# Minibinder mutations against a GmrSD N-terminal domain protein

The target was the GmrSD restriction endonucleases N-terminal domain-containing protein from Cyanophyceae.

Target sequence: MRSQLEQITLQDRNAAEMEIRDNRQQINYDTKQYPVEILVQKYMEGIDDDTNKLFIPDYQREMTWDEARQSKFIESVILGLPIPYLFVADLGDDENDESRLEIVDGAERIRTLTRFVNNELTLSGLKKLEHLNGFKFSDLLMPRQRHFNRTTLRVIQLSKTANEEFRRDLFERLQSF

Starting binder sequence: SATLRLFEALAYAYFAFKTIRDAELRGYAPPDASPREQRRARRELLRNMSPALRRALEEYARVRSLLQ

A model of the two together, with the target as the first chain:
Amino acid sequence: MRSQLEQITLQDRNAAEMEIRDNRQQINYDTKQYPVEILVQKYMEGIDDDTNKLFIPDYQREMTWDEARQSKFIESVILGLPIPYLFVADLGDDENDESRLEIVDGAERIRTLTRFVNNELTLSGLKKLEHLNGFKFSDLLMPRQRHFNRTTLRVIQLSKTANEEFRRDLFERLQSF
Amino acid sequence: SATLRLFEALAYAYFAFKTIRDAELRGYAPPDASPREQRRARRELLRNMSPALRRALEEYARVRSLLQ
């Protein structure tokens, strides 16, 4: 005796595969470049009252590089070497205001840039730019300071609007656990 | 590509964590609470982290470590 269930055809399988592929790419993001001075400004302005536009969330506070690692990162910026993408998430709620960006990955890089431009990091352990050992930011020649501030870093920004349906579906799934 | 898949995994882990966090945070403060009240609510949430939130944070941290 045959089942009354419809048989799955090749056309059904191809349609299902297309639907899977179309729905796997629901995370939308934008690639941006920001000068060092803009990243530091977004991080510092309002930091004391937690209104800064680029922020490190509380659960990432204990991420520390030692000063040699911080110095090597600064050296890489000065040399124009490729810097890994900074990952941020757009939390904006108001179309008229610049939204807040939560750091998803790259908190130590933002801390290090901020320390250096605020003269709070003395470079050490450098093996390529050895004459910079012992330098603070203010010890660099003024044109070099300006160049450093204008150096751009690559940023991946996760979009709020592109993720709304994804977040809703994810929320429903997670409430089942 | 492997690099693209790692970026997507990070985004997914972050949003899974954020979804749970934002839902549970409503139990500590309304969404339009003052910045001071929101900071207090976030501190209390971290002090009393639910098992689901803790698992999501651990997975998010794990995926971040793969980028390094």

Nothing here was measured; every structure and every effect on binding was predicted.

## Helix 1 and the target's strands

The first design carried p.Tyr12Arg/p.Tyr14Trp. In the binder's first helix, Tyr12 had rested on target Leu170, while Tyr14 had covered the target's strand residues Ala89, Glu102 and Val104 and hydrogen-bonded to Glu102. All told, the variant was predicted to bind about as well as the starting binder, which remained the parent sequence. Trp14 covered the same patch without the hydrogen bond, suggesting that the ring mattered more than the hydroxyl. Arg12 formed a salt bridge with target Glu164, perhaps offset by repulsion from target Arg168.

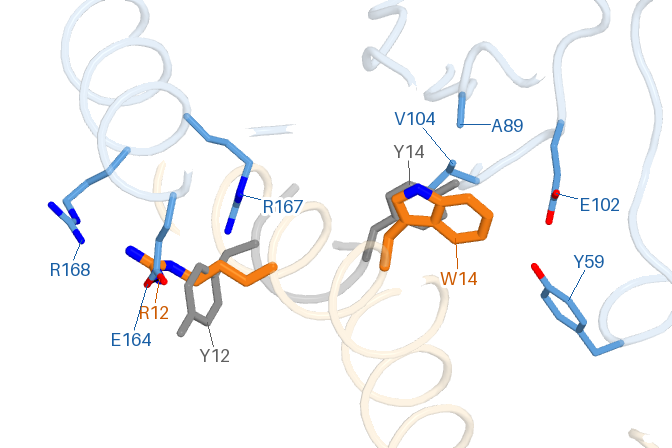
Close-up of p.Tyr12Arg/p.Tyr14Trp, with old side chains in gray, new ones in orange, and target residues including Glu102, Val104, Glu164 and Arg168 in blue. Dashes in these pictures mark polar contacts in a single prediction; the text goes by what most predictions agree on, which may be fewer bonds.

The mutation p.Tyr14Asn put a small amide in place of that same ring over target Ala89, Glu102 and Val104. The modelled complex was far less tight than with the parent sequence. No reliable pose emerged, but asparagine was probably too short and polar to cover a patch that both tyrosine and tryptophan could span.

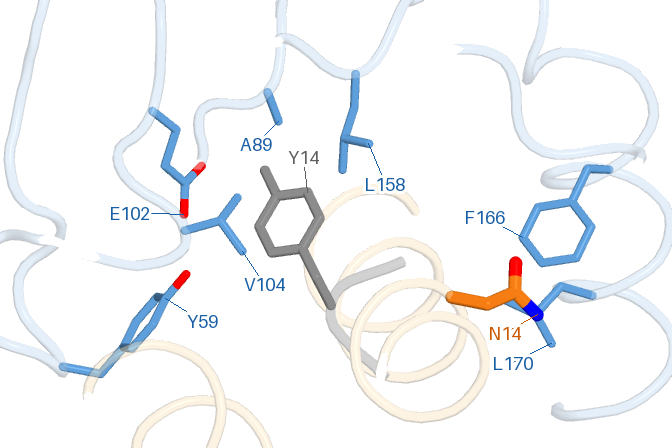
The p.Tyr14Asn variant laid onto the earlier design's pose, with target Ala89, Glu102 and Val104.

Next door, p.Phe15Leu replaced a binder ring that had leaned on Leu158 in a target strand. This variant was a stronger predicted binder and became the parent sequence. Leu15 settled against Asn163 and Phe166 in a target helix, and binder Tyr14 picked up target Leu158, although binder Arg21 lost its salt bridge to target Glu102. The smaller, branched side chain may have fitted better between strand and helix.

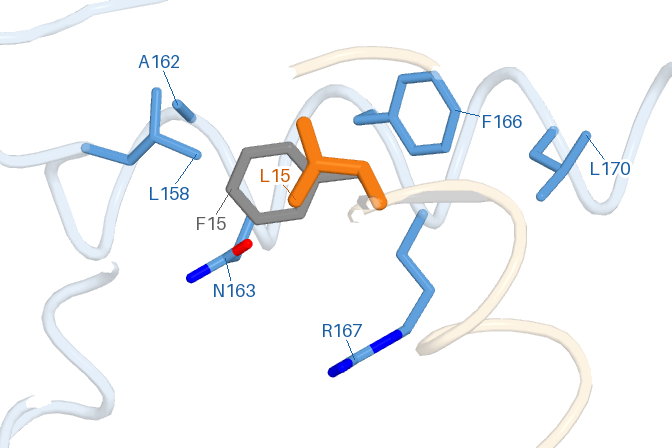
The p.Phe15Leu site with target Leu158, Ala162, Asn163 and Phe166.

In p.Phe7Tyr/p.Leu57Met, the binder residues replaced were Phe7, which had lain against target Tyr85, Phe87 and Ile156, and Leu57 of helix 3, which had touched target Tyr59. With these mutations, predicted binding held steady, and the parent sequence was kept. Both new residues retained the old partners, as might be expected of conservative substitutions.

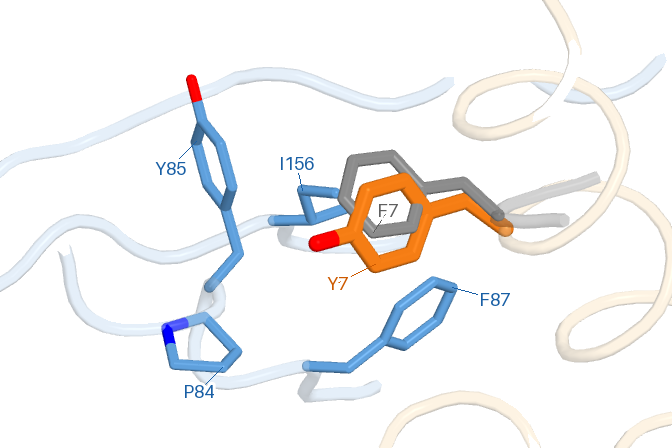
The p.Phe7Tyr site with target Tyr85, Phe87 and Ile156.

## Helix 1 between the target's Ile27 loop and Phe166 helix

The design p.Tyr12Leu/p.Arg42Leu changed binder Tyr12, by then resting on target Phe166, and Arg42 of helix 2, which had formed a salt bridge with target Asp50. Overall, the variant was computed to bind far more weakly and was dropped. It could not be placed on the target with confidence, so no contacts explained the decline, and neither mutation could be blamed alone.

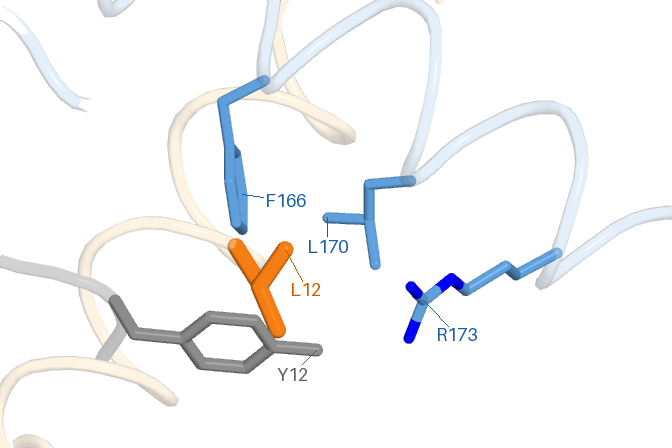
The p.Tyr12Leu mutation laid onto the earlier design's pose, with target Phe166, Leu170 and Arg173.

The pair p.Glu8Gln/p.Tyr12Arg neutralized binder Glu8, the salt-bridge partner of target Arg24, and again removed the ring lying on target Phe166. The resulting complex was predicted to be tighter, and this design became the parent sequence. Gln8 lay against target Gln26 and Ile27 and hydrogen-bonded to the Ile27 backbone. Arg12 bonded to the backbone of target Gln25 and also touched Ile27, while binder Arg21 regained target Glu102.

Loops often leave backbone groups free for long polar side chains to engage, which plausibly accounted for the gain. Arg12 had found different partners in the first design, so its role seemed to depend on its neighbours, and the credit could not be divided between the mutations.

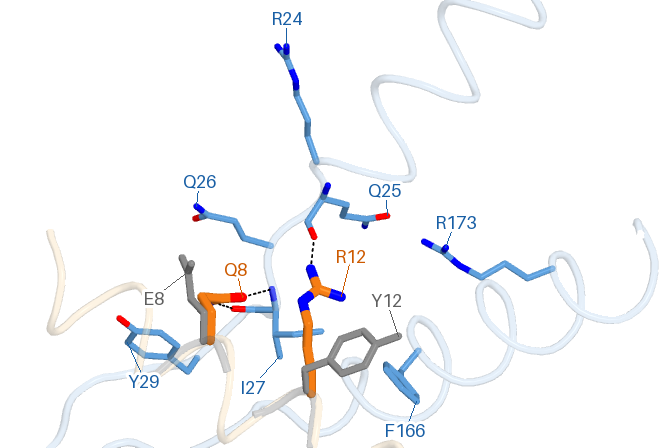
The p.Glu8Gln/p.Tyr12Arg sites with target Arg24, Gln25, Gln26, Ile27 and Phe166.

In the new parent sequence, Leu15 sat among target Ile27, Ala162, Asn163 and Phe166, and Lys18 touched target Asn163. Both were changed in p.Leu15Ala/p.Lys18Arg. As a variant of that parent, it was a weaker predicted binder. Ala15 reached only Phe166, and Arg18 turned to target Leu91 and the Asp90 backbone. Binder Gln8 and Arg12 also lost part of their hold on the Ile27 loop. Alanine probably left the pocket underfilled, though Arg18 may have contributed.

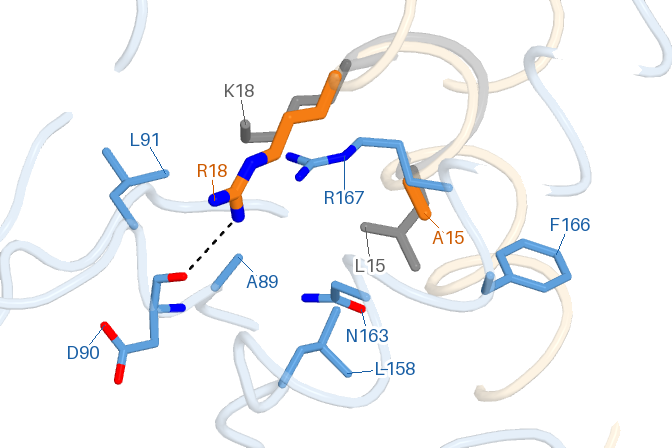
The p.Leu15Ala/p.Lys18Arg sites with target Asp90, Leu91, Asn163 and Phe166.

The design p.Phe7Pro/p.Leu15Val altered the same pocket leucine along with binder Phe7, whose target partners were now Tyr29, Tyr85, Phe87 and Ile156. With this pair, computed binding weakened. Pro7 lost Tyr85, and Val15 touched target Phe166 and Arg167 but no longer Ile27, Ala162 or Asn163. Valine's shorter reach could have been responsible, as could strain from proline, which lacks the backbone NH that helices use for hydrogen bonding.

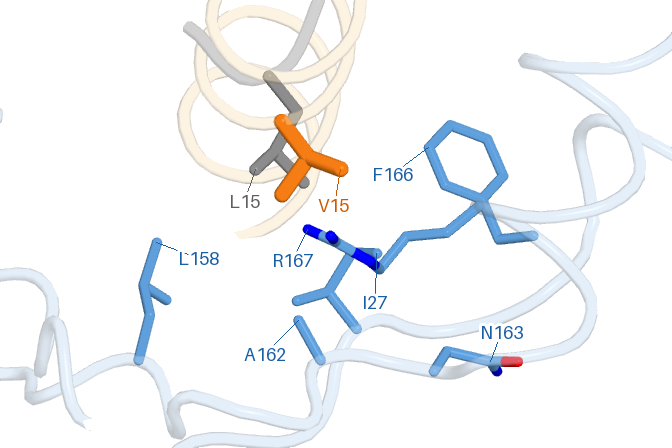
The p.Leu15Val site with target Ile27, Ala162, Asn163, Phe166 and Arg167.

With p.Phe7Thr/p.Arg21Ile, the binder's Phe7 ring was taken from that largely aromatic patch, and Arg21 from its salt bridge with target Glu102. On balance, the variant bound no differently in the prediction and was not carried forward. Thr7 still reached target Tyr29, Phe87 and Ile156. Ile21 made no lasting contact, but binder Lys18 took over the pairing with Glu102, which may have compensated.

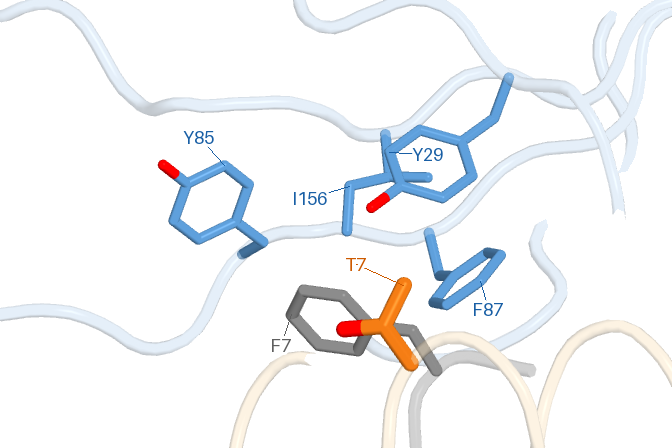
The p.Phe7Thr site with target Tyr29, Tyr85, Phe87 and Ile156.

The mutations p.Arg12Tyr/p.Lys18Leu replaced the arginine that had held target Ile27 and the Gln25 backbone, and the lysine beside target Asn163. This complex was modelled as less tight than that of the parent sequence. Tyr12 went back to target Phe166, Leu18 leaned on target Arg167, and the bridge from binder Arg21 to target Glu102 disappeared. Losing the hydrogen bond to the loop was a likely cost, although it was not tested separately.

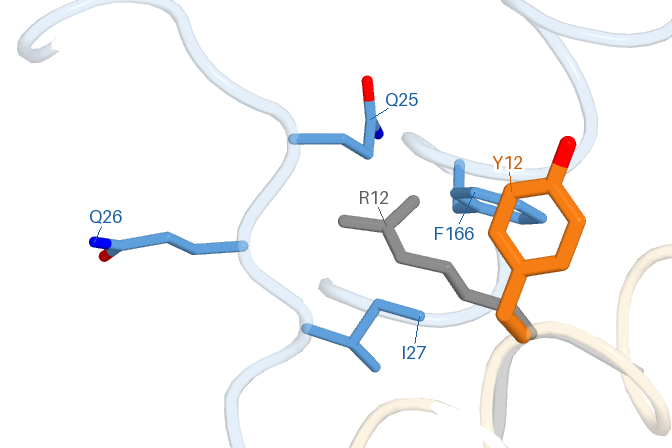
The p.Arg12Tyr site with target Gln25, Gln26, Ile27 and Phe166.

## The target's Tyr59 loop and the surrounding interface

On helix 3, p.Tyr60Phe removed only a hydroxyl. Binder Tyr60 had packed against target Tyr59 and Val104, with hydrogen bonds to target Gln60 and the Val104 backbone. The variant was predicted to be about as effective a binder as the parent sequence, which stayed in place. Phe60 kept the packing without the hydrogen bonds, and binder Leu46 gained contact with Tyr59. The ring therefore appeared to supply most of this position's value.

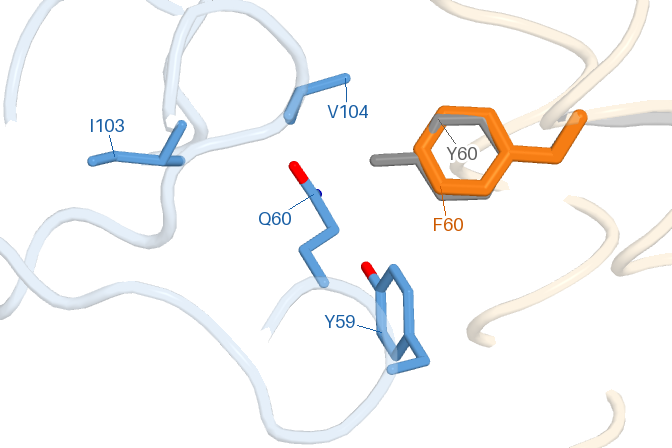
The p.Tyr60Phe site with target Tyr59, Gln60 and Val104.

The single mutation p.Arg21Ser shortened the binder's partner for target Glu102. With serine there, expected binding held level, and the parent sequence was retained. Ser21 had no stable partner, and binder Arg42 lost its bridge to target Asp50. However, binder Lys18 paired with Glu102 and binder Asp22 with target Arg167, suggesting that these salt bridges could stand in for one another.

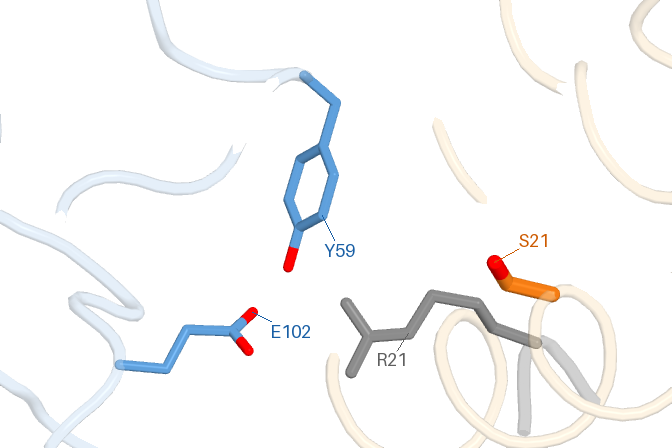
The p.Arg21Ser site with target Tyr59 and Glu102.

The design p.Leu15Met/p.Leu57Tyr exchanged the leucine enclosed by target Ile27, Ala162, Asn163 and Phe166, and the one resting on target Tyr59. All told, it was predicted to bind more weakly. Tyr57 stayed on Tyr59 and added a hydrogen bond to its backbone, but Met15 retained only Asn163, and binder Gln8 came away from the Ile27 loop. The losses hinted that unbranched methionine fitted the pocket poorly, without excluding an effect of Tyr57.

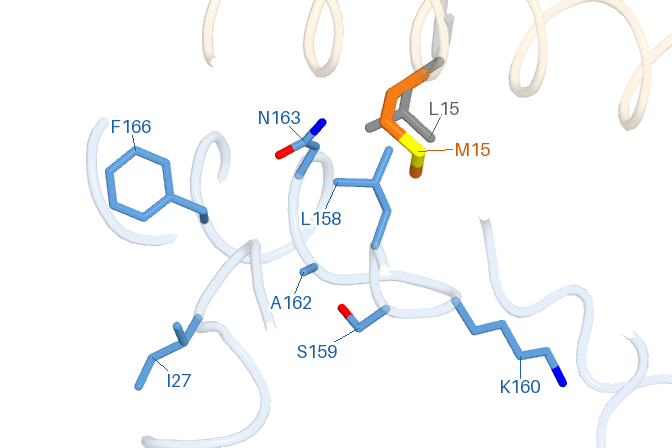
The p.Leu15Met site with target Ile27, Ala162, Asn163 and Phe166.

In p.Phe7Ile/p.Arg42Phe, the mutations fell on the ring against target Tyr29, Tyr85, Phe87 and Ile156 and on the arginine paired with target Asp50. The computed complex was about as tight as before, leaving the parent sequence unchanged. Ile7 kept all of its patch except Tyr85, and Phe42 moved onto target Tyr59. Binder Arg39 formed a salt bridge with Asp50, probably covering for the missing charge.

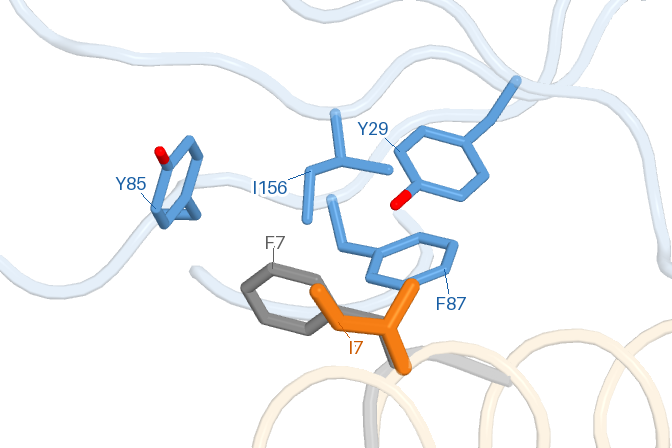
The p.Phe7Ile site with target Tyr29, Tyr85, Phe87 and Ile156.

The pair p.Leu4Glu/p.Phe17His made helix 1 more polar where Leu4 had touched target Tyr29 and Phe17 had touched target Tyr59. This variant was a stronger binder in the prediction and became the parent sequence. Glu4 only grazed Tyr29, whereas His17 stayed against Tyr59 and added a hydrogen bond to it. Target Arg167 also gained a salt bridge with binder Asp22 and a hydrogen bond to the binder's Lys18 backbone. Histidine's ability to pack and hydrogen-bond at once may have helped, but neither mutation was tried alone.

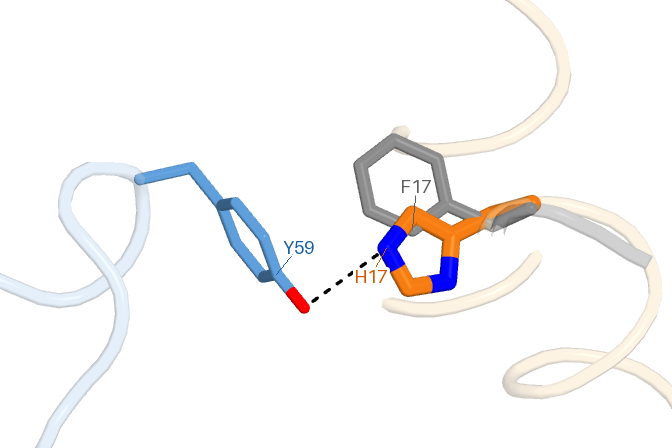
The p.Phe17His site with target Tyr59.

Near the end of helix 3, p.Arg64Ile replaced a side chain that had lain along target Gln60 and Asp105. With isoleucine, modelled binding stayed about the same, and the mutation was not adopted. Ile64 touched only Asp105. Binder Lys18 lost both its backbone hydrogen bond to target Arg167 and its unfavorable closeness to that positive charge, changes that may have cancelled. A charge at position 64 seemed unnecessary.

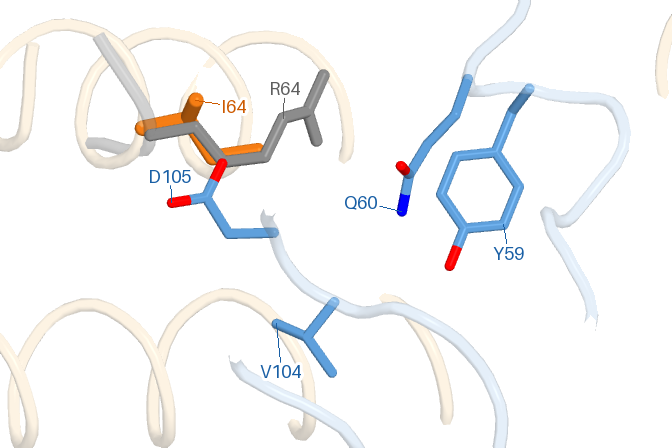
The p.Arg64Ile site with target Gln60 and Asp105.

The mutation p.Tyr60Met put a flexible chain in place of the binder ring that had packed against target Tyr59 and Val104 and bonded to target Gln60 and the Val104 backbone. Overall, the variant was predicted to bind far more weakly, and it yielded no dependable pose. Since phenylalanine had been tolerated here, the missing flat ring was a likelier cause than the missing hydrogen bonds.

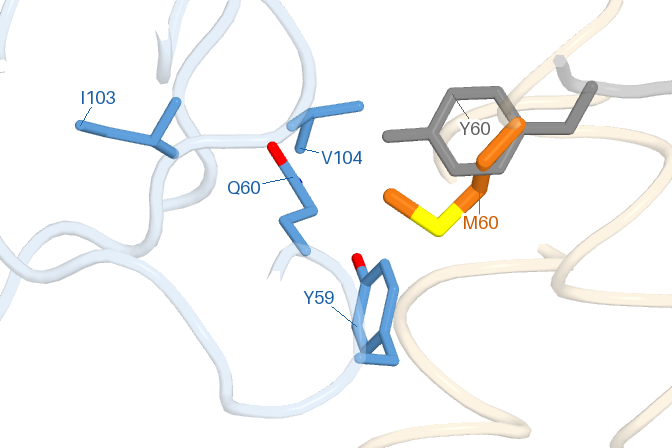
The p.Tyr60Met site with target Tyr59, Gln60, Ile103 and Val104.

## The whole interface

The best design carried p.Leu4Glu/p.Glu8Gln/p.Tyr12Arg/p.Phe15Leu/p.Phe17His. It was predicted to bind far better than the starting binder, with a confidently modelled interface.

Final binder sequence: SATERLFQALARAYLAHKTIRDAELRGYAPPDASPREQRRARRELLRNMSPALRRALEEYARVRSLLQ

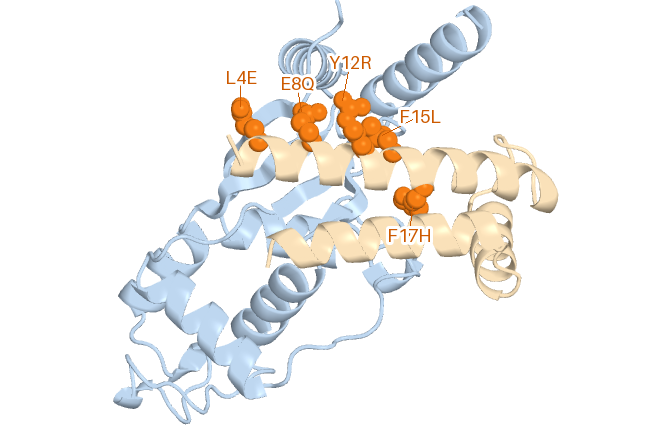
The whole final complex, with the target in pale blue, the binder in pale orange, and side chains that differ from the start as orange spheres.

The predictions favored aromatic rings at binder positions 14 and 60, both against target Val104. Tryptophan served at 14 and phenylalanine at 60, whereas asparagine at 14 or methionine at 60 was very costly. At binder position 15 they favored leucine, between target Ile27 and the Phe166 helix. It outperformed phenylalanine, and designs with alanine, valine or methionine fared worse, although each included another mutation.

Around this core, the favored designs offered hydrogen bonds to target loops: binder Gln8 and Arg12 to the backbone at Ile27 and Gln25, and binder His17, introduced alongside Glu4, to Tyr59. Binder positions 7, 21 and 64 were more permissive, and individual salt bridges appeared dispensable where a neighbour could take over. Besides keeping the rings and Leu15, the predictions argued for avoiding the combination of Leu12 and Leu42 and, more tentatively, proline at position 7 or a return to tyrosine at position 12.